Engineer: The target is a cytidyltransferase-like domain-containing protein from a marine sediment metagenome: MKTVMISGYFDPFHYAHLEYIKKASKLGDNLVCVVSDDKQARMKKGKANEPADKRAEIIDLILMGLGVQHTVYVNTIDETTYVAKVLRQIFPDIFCRGSDKAIEDMPPDEREACEELDIEIVHLDGVQAHGSDFV

The starting binder is a nanobody: QVQLQESGGGLVQPGGSLRLSCAASGLTGNIYAMSWYRQAPGKERELVATTLGGGLITQYADSVKGRFTISRDNAKNTVSLQMNSLKPEDTAVYYCNLRLRKGGETDDYWGQGTQVTVSS

Predicted structure:
Amino acid sequence: MKTVMISGYFDPFHYAHLEYIKKASKLGDNLVCVVSDDKQARMKKGKANEPADKRAEIIDLILMGLGVQHTVYVNTIDETTYVAKVLRQIFPDIFCRGSDKAIEDMPPDEREACEELDIEIVHLDGVQAHGSDFV
Amino acid sequence: QVQLQESGGGLVQPGGSLRLSCAASGLTGNIYAMSWYRQAPGKERELVATTLGGGLITQYADSVKGRFTISRDNAKNTVSLQMNSLKPEDTAVYYCNLRLRKGGETDDYWGQGTQVTVSS
Repeated sequence: MKTVMISGYFDPFHYAHLEYIKKASKLGDNLVCVVSDDKQARMKKGKANEPADKRAEIIDLILMGLGVQHTVYVNTIDETTYVAKVLRQIFPDIFCRGSDKAIEDMPPDEREACEELDIEIVHLDGVQAHGSDFV
Repeated sequence: QVQLQESGGGLVQPGGSLRLSCAASGLTGNIYAMSWYRQAPGKERELVATTLGGGLITQYADSVKGRFTISRDNAKNTVSLQMNSLKPEDTAVYYCNLRLRKGGETDDYWGQGTQVTVSS
């Protein structure tokens, strides 16, 4: 079973998020979608448009409808706006990032986690979502 | 080198319970997933339950949700499957699976399987 991890705010959810999810889901057999919690949204964007549990519910229903084996996890363990602790806990085979993010802009803790745990980083091309919508 | 030791299968009446256990030894990398699969006669092998990474995420097949519980003991590298409210359709050979990664190589390891039979 090959696990792909994606992360983001999904706040509010929009069609570009769906395109991203579909592309990521094809890279493996199992998708873990990490949703930034309300504290992270306020730290990053100044507000949360929807509560994290509602954002997670929407994504869960979409992935059920697509027939994708998945888990949606609200990130309550990272103290920053990034996902380094969740990466270390999940140990995915692939961690996806949006194509609008340069590899040199990756937070050092996330890069270190991927290097130490042999996690493959994949940038998904053609996604029209803004980098601020994805972590 | 890597060895999986399964135990806990057997014969049980409908509505009964069993607990499967799988201990991993000889590990040479990071455990990315420990899972239980099952295969009934004439059917394809199917995922039953999995635990990812350090155990933060657990996942279940729809057919077993609410009845089965996967758990992991990281100190012993052991995964267990508590099976409650067993039904005849749960009859299968249950396989432990370990996904391990070291040095950019990813390997799947399989146990020999343990028979679970749910019958009157």

Where do they meet?

Analyst: The binder's CDR2 lies against target strand residues T71 and Y73 and helix residues Q89 and I90. CDR1 reaches target F91, and CDR3 meets target D93 and D118. Numbering is sequential along each chain, not by an antibody scheme. Every structure and effect here is computed rather than measured.

Engineer: What happens to binding if we go with L56I in CDR2?

Analyst: It's predicted to improve, so L56I is carried forward. Leucine packs against target Y73 and Q89. Isoleucine, branched nearer the backbone, also reaches I90, which may help, though polar contacts shift in the other loops too.

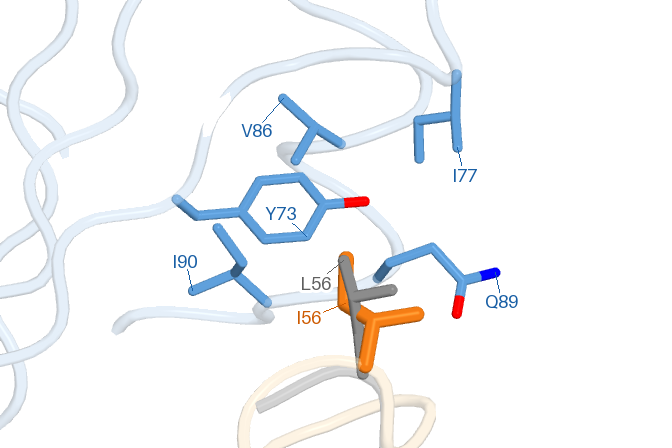
L56I beside target Y73, Q89 and I90, with the old side chain gray, the new one orange and target residues blue. Dashes in these pictures mark polar contacts in a single prediction; only those that persist from model to model count as bonds in the text.

Engineer: My colleague thinks N30R in CDR1 binds more poorly than the best design so far. Is that true?

Analyst: No, predicted binding is comparable, and we keep asparagine. It rests on target F91, while arginine extends to L117 as well. Elsewhere, gained and lost contacts may roughly cancel.

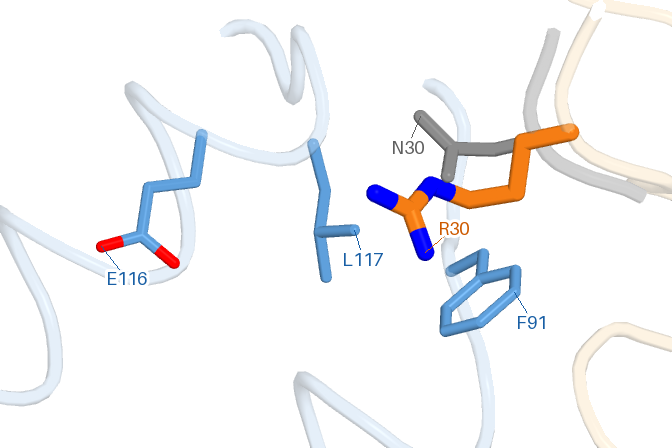
N30R with target F91 and L117.

Engineer: Is Y32K, also in CDR1, predicted to strengthen or weaken binding?

Analyst: To strengthen it, and Y32K stays. Tyrosine hydrogen-bonds to target M1, T3 and D93 and lies against F91 and D93. Lysine still leans on F91, bonds to its backbone and forms a salt bridge with D93. Pairing a positive charge with that aspartate probably explains the gain.

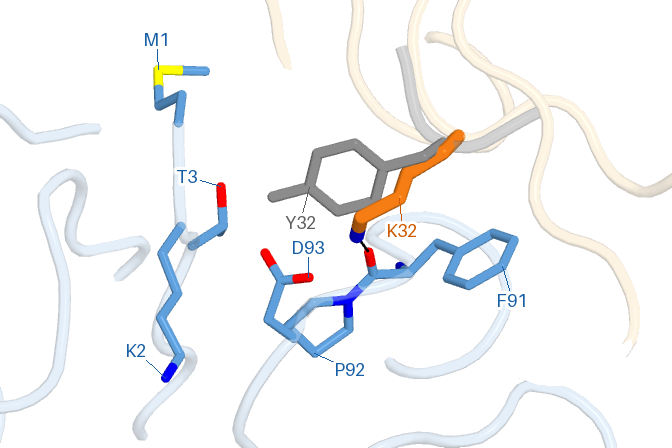
Y32K among target M1, T3, F91 and D93.

Engineer: What happens with N30W in the next round?

Analyst: Predicted binding gets weaker, so we drop it. By now the binder's asparagine touches both target F91 and L117, and tryptophan touches the same pair. The contacts don't explain the loss.

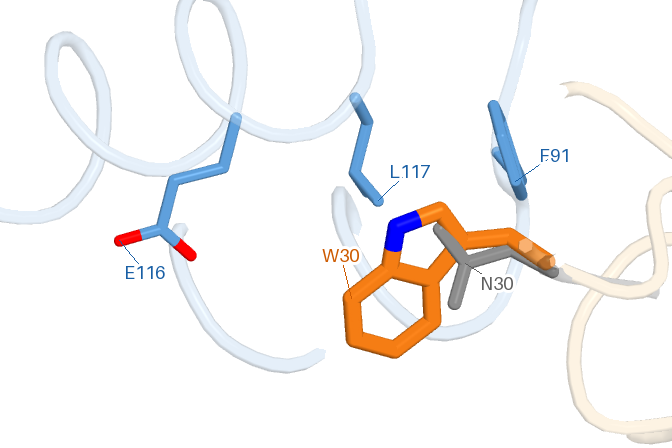
N30W with target F91 and L117.

Engineer: Would my colleague be right that G53Q in CDR2 binds more poorly?

Analyst: Yes, far more poorly in the prediction. Glycine just grazes target Q89, I90 and F91. Glutamine presses on F91, while binder R101 loses its salt bridge to target D93, though binder R99 gains one. I infer that a side chain here crowds the loop, so glycine stays.

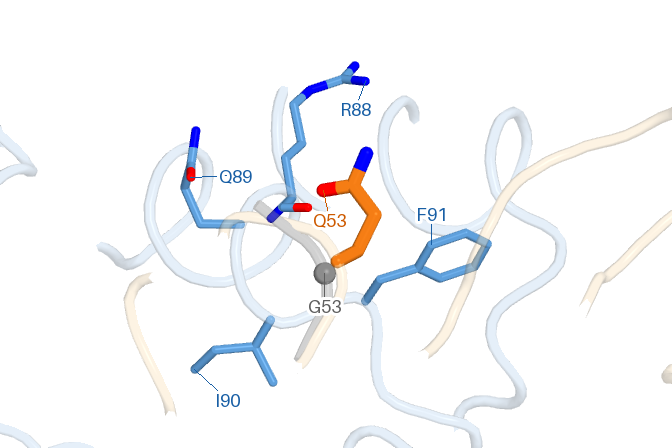
G53Q near target Q89, I90 and F91.

Engineer: Should G54K+R99E strengthen or weaken binding?

Analyst: The pair is predicted to strengthen it and joins the best design so far. In CDR2, lysine keeps glycine's backbone hydrogen bond to target Q89 and adds side-chain packing there. In CDR3, glutamate gives up arginine's bond to the target M1 backbone. Binder K32 switches its backbone partner from F91 to M1, and binder G53 gains a backbone bond with target I90. The loop may sit more snugly, but neither mutation can be credited alone.

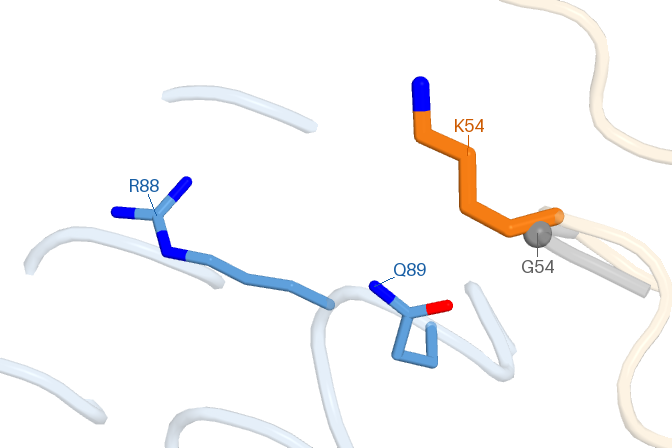
G54K beside target R88 and Q89.

Engineer: What if we go with I56R?

Analyst: Binding is expected to weaken, so isoleucine stays. Arginine keeps target Y73 and reaches I77, but leaves Q89 and I90. A long, charged side chain seems a poorer fit for this largely nonpolar patch.

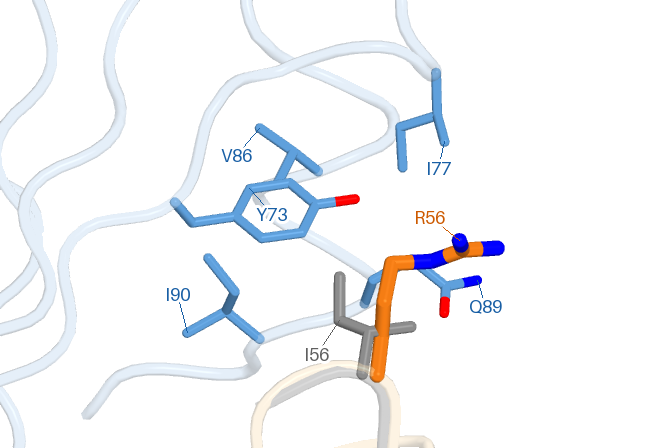
I56R with target Y73, I77, Q89 and I90.

Engineer: My colleague expects I56G to bind more poorly than the best design so far. Do you agree?

Analyst: Yes, the predicted loss is large. Isoleucine's packing on target Y73, Q89 and I90 shrinks to a faint touch on Q89. Glycine probably leaves the patch uncovered and loosens the loop.

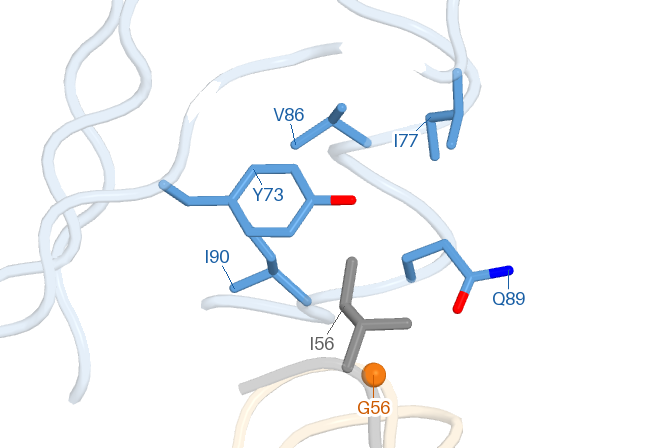
I56G with target Y73, Q89 and I90.

Engineer: Is I57N+G103L predicted to strengthen or weaken binding?

Analyst: To weaken it greatly, so both are discarded. Binder I57 in CDR2 nestles against target V32, T71, Y73 and I90, while binder G103 in CDR3 only brushes D118. The variant can't be placed reliably, so its contacts are unknown. A polar asparagine in that greasy spot is a plausible cause, but the leucine could contribute.

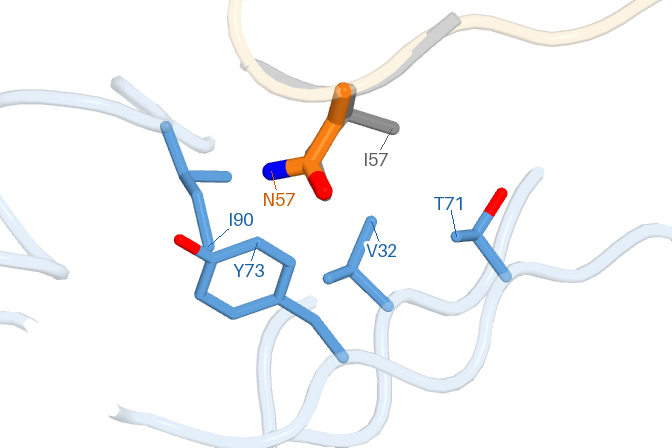
I57N, laid onto the earlier design's pose, with target V32, T71, Y73 and I90.

Engineer: What does L52Y in CDR2 do to binding?

Analyst: It gets much weaker in the prediction, and we keep leucine. That side chain sits lightly among target M1, T3, N30, V32, Q89 and I90. Tyrosine packs only on M1, and a new hydrogen bond from binder Q59 to target Q69 doesn't compensate. The ring may be too big for the space.

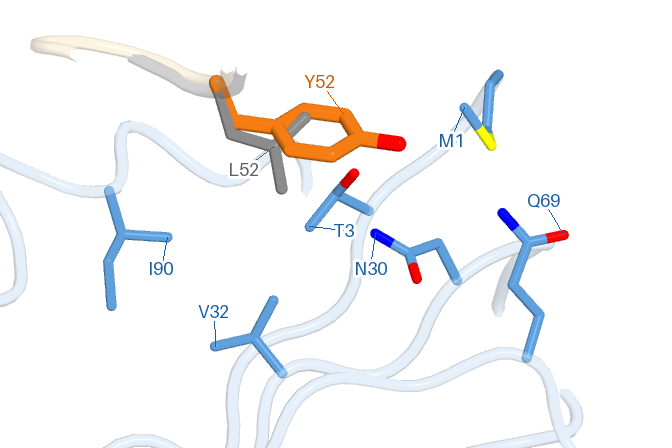
L52Y among target M1, T3, N30, V32 and I90.

Engineer: Is my colleague right that going back with I56L binds more poorly?

Analyst: No, predicted binding is comparable, and isoleucine remains. Leucine holds target Y73 and Q89 but misses I90. That tempers the first round: the I90 contact isn't decisive in this background, and either branched hydrophobic residue seems to serve.

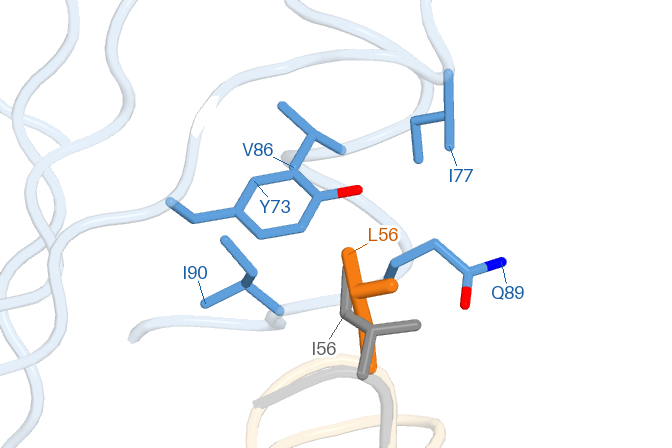
I56L with target Y73, Q89 and I90.

Engineer: Does K32I strengthen or weaken binding?

Analyst: It's predicted to weaken it, so lysine stays. Isoleucine still touches target F91, but loses the D93 salt bridge and the bond to the M1 backbone. Nonpolar packing alone apparently can't replace them.

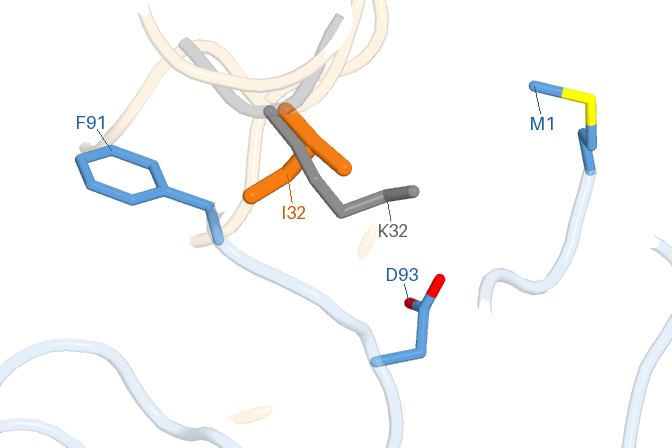
K32I with target M1, F91 and D93.

Engineer: What happens if we go with K32T+G104N?

Analyst: Predicted binding gets weaker, and neither is kept. Threonine likewise retains only target F91. In CDR3, asparagine loses glycine's backbone hydrogen bond to target D118, and binder R101 loses its bond to that residue's backbone. The result fits a preference for lysine at binder position 32, but the two effects can't be separated.

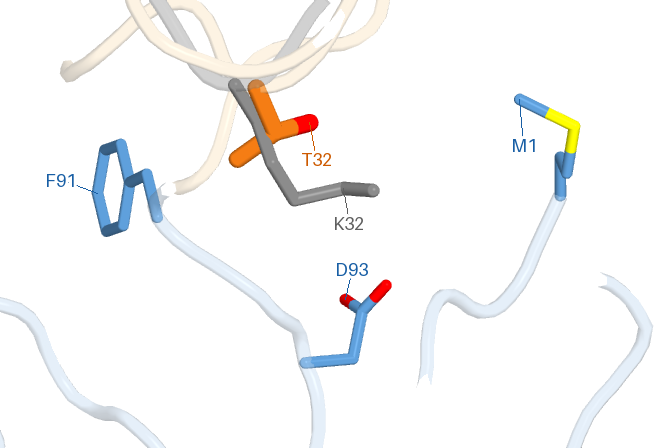
K32T with target M1, F91 and D93.

Engineer: My colleague suspects L52E+T58W in CDR2 binds more poorly. What's your opinion?

Analyst: The prediction agrees, by a wide margin, so we discard both. Glutamate trades leucine's light contacts for a hydrogen bond to target T3, while tryptophan, like threonine, scarcely meets target T71. The bonds from binder G53 to target I90 and from binder Q59 to target N30 disappear. A charge in that partly nonpolar space may unsettle the loop, though tryptophan could share the blame.

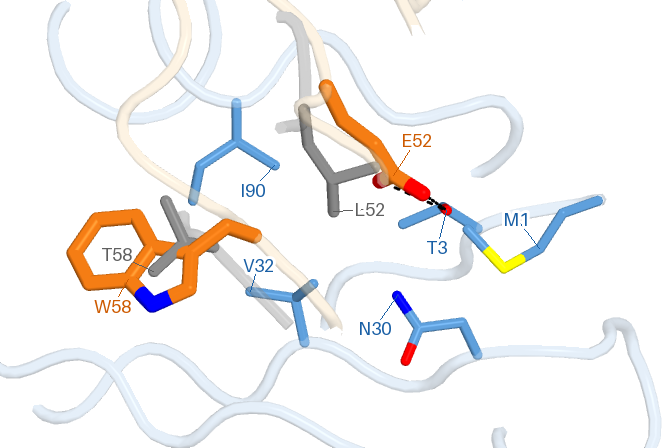
L52E+T58W with target M1, T3, N30, V32 and I90.

Engineer: Is Q59S+K102H predicted to strengthen or weaken binding?

Analyst: To weaken it, so neither is adopted. In CDR2, glutamine hydrogen-bonds to target N30 and T71, while serine seems too short to do so. In CDR3, lysine only skims target D118, and histidine makes no lasting contact. The missing hydrogen bonds are the likelier cause, but this round doesn't isolate them.

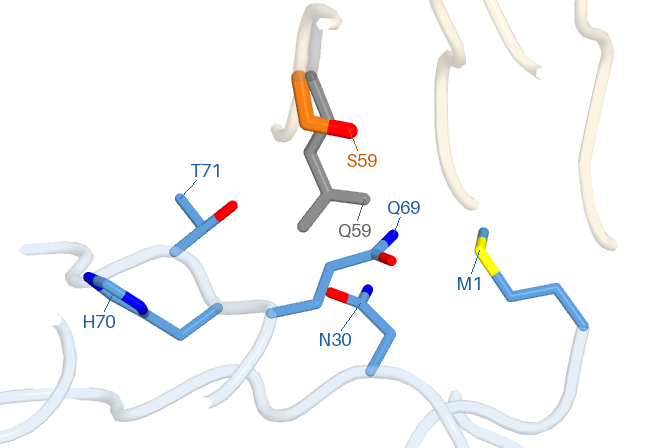
Q59S with target N30 and T71.

Engineer: Which design is best overall?

Analyst: Y32K+G54K+L56I+R99E, with a confidently modelled interface and far stronger predicted binding than the start: QVQLQESGGGLVQPGGSLRLSCAASGLTGNIKAMSWYRQAPGKERELVATTLGKGIITQYADSVKGRFTISRDNAKNTVSLQMNSLKPEDTAVYYCNLELRKGGETDDYWGQGTQVTVSS

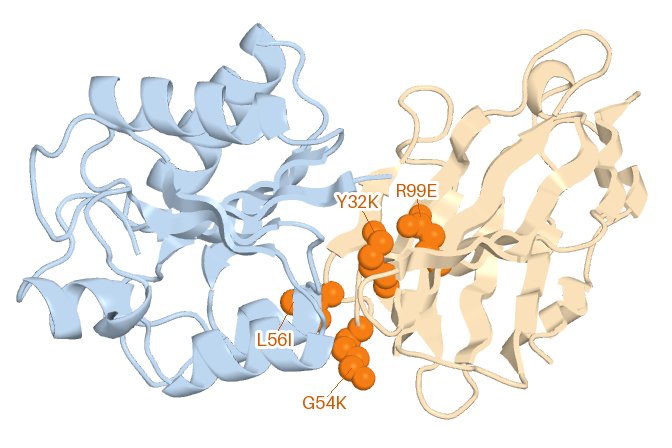
The whole final complex, with the target pale blue, the binder pale orange and side chains that differ from the start as orange spheres.

Engineer: So what does this target want from a binder?

Analyst: The predictions favor hydrophobic side chains over target V32, Y73 and I90: isoleucine or leucine at binder position 56, with isoleucine at 57. They favor positive charge facing target D93, from binder K32 and R101, which also pack against target F91. Binder G53 and K54 make backbone bonds to target I90 and Q89, although K54 is only assessed together with E99. Binder Q59 bonds to target N30 and T71, and binder G104 to target D118; both look worth keeping, on evidence from paired mutations.

On the binder, the predictions argue against arginine or glycine at 56, losing the charge at 32, tryptophan at 30, and added bulk at 52 or 53. Less certainly, they disfavor a negative charge at 52 and a polar side chain at 57.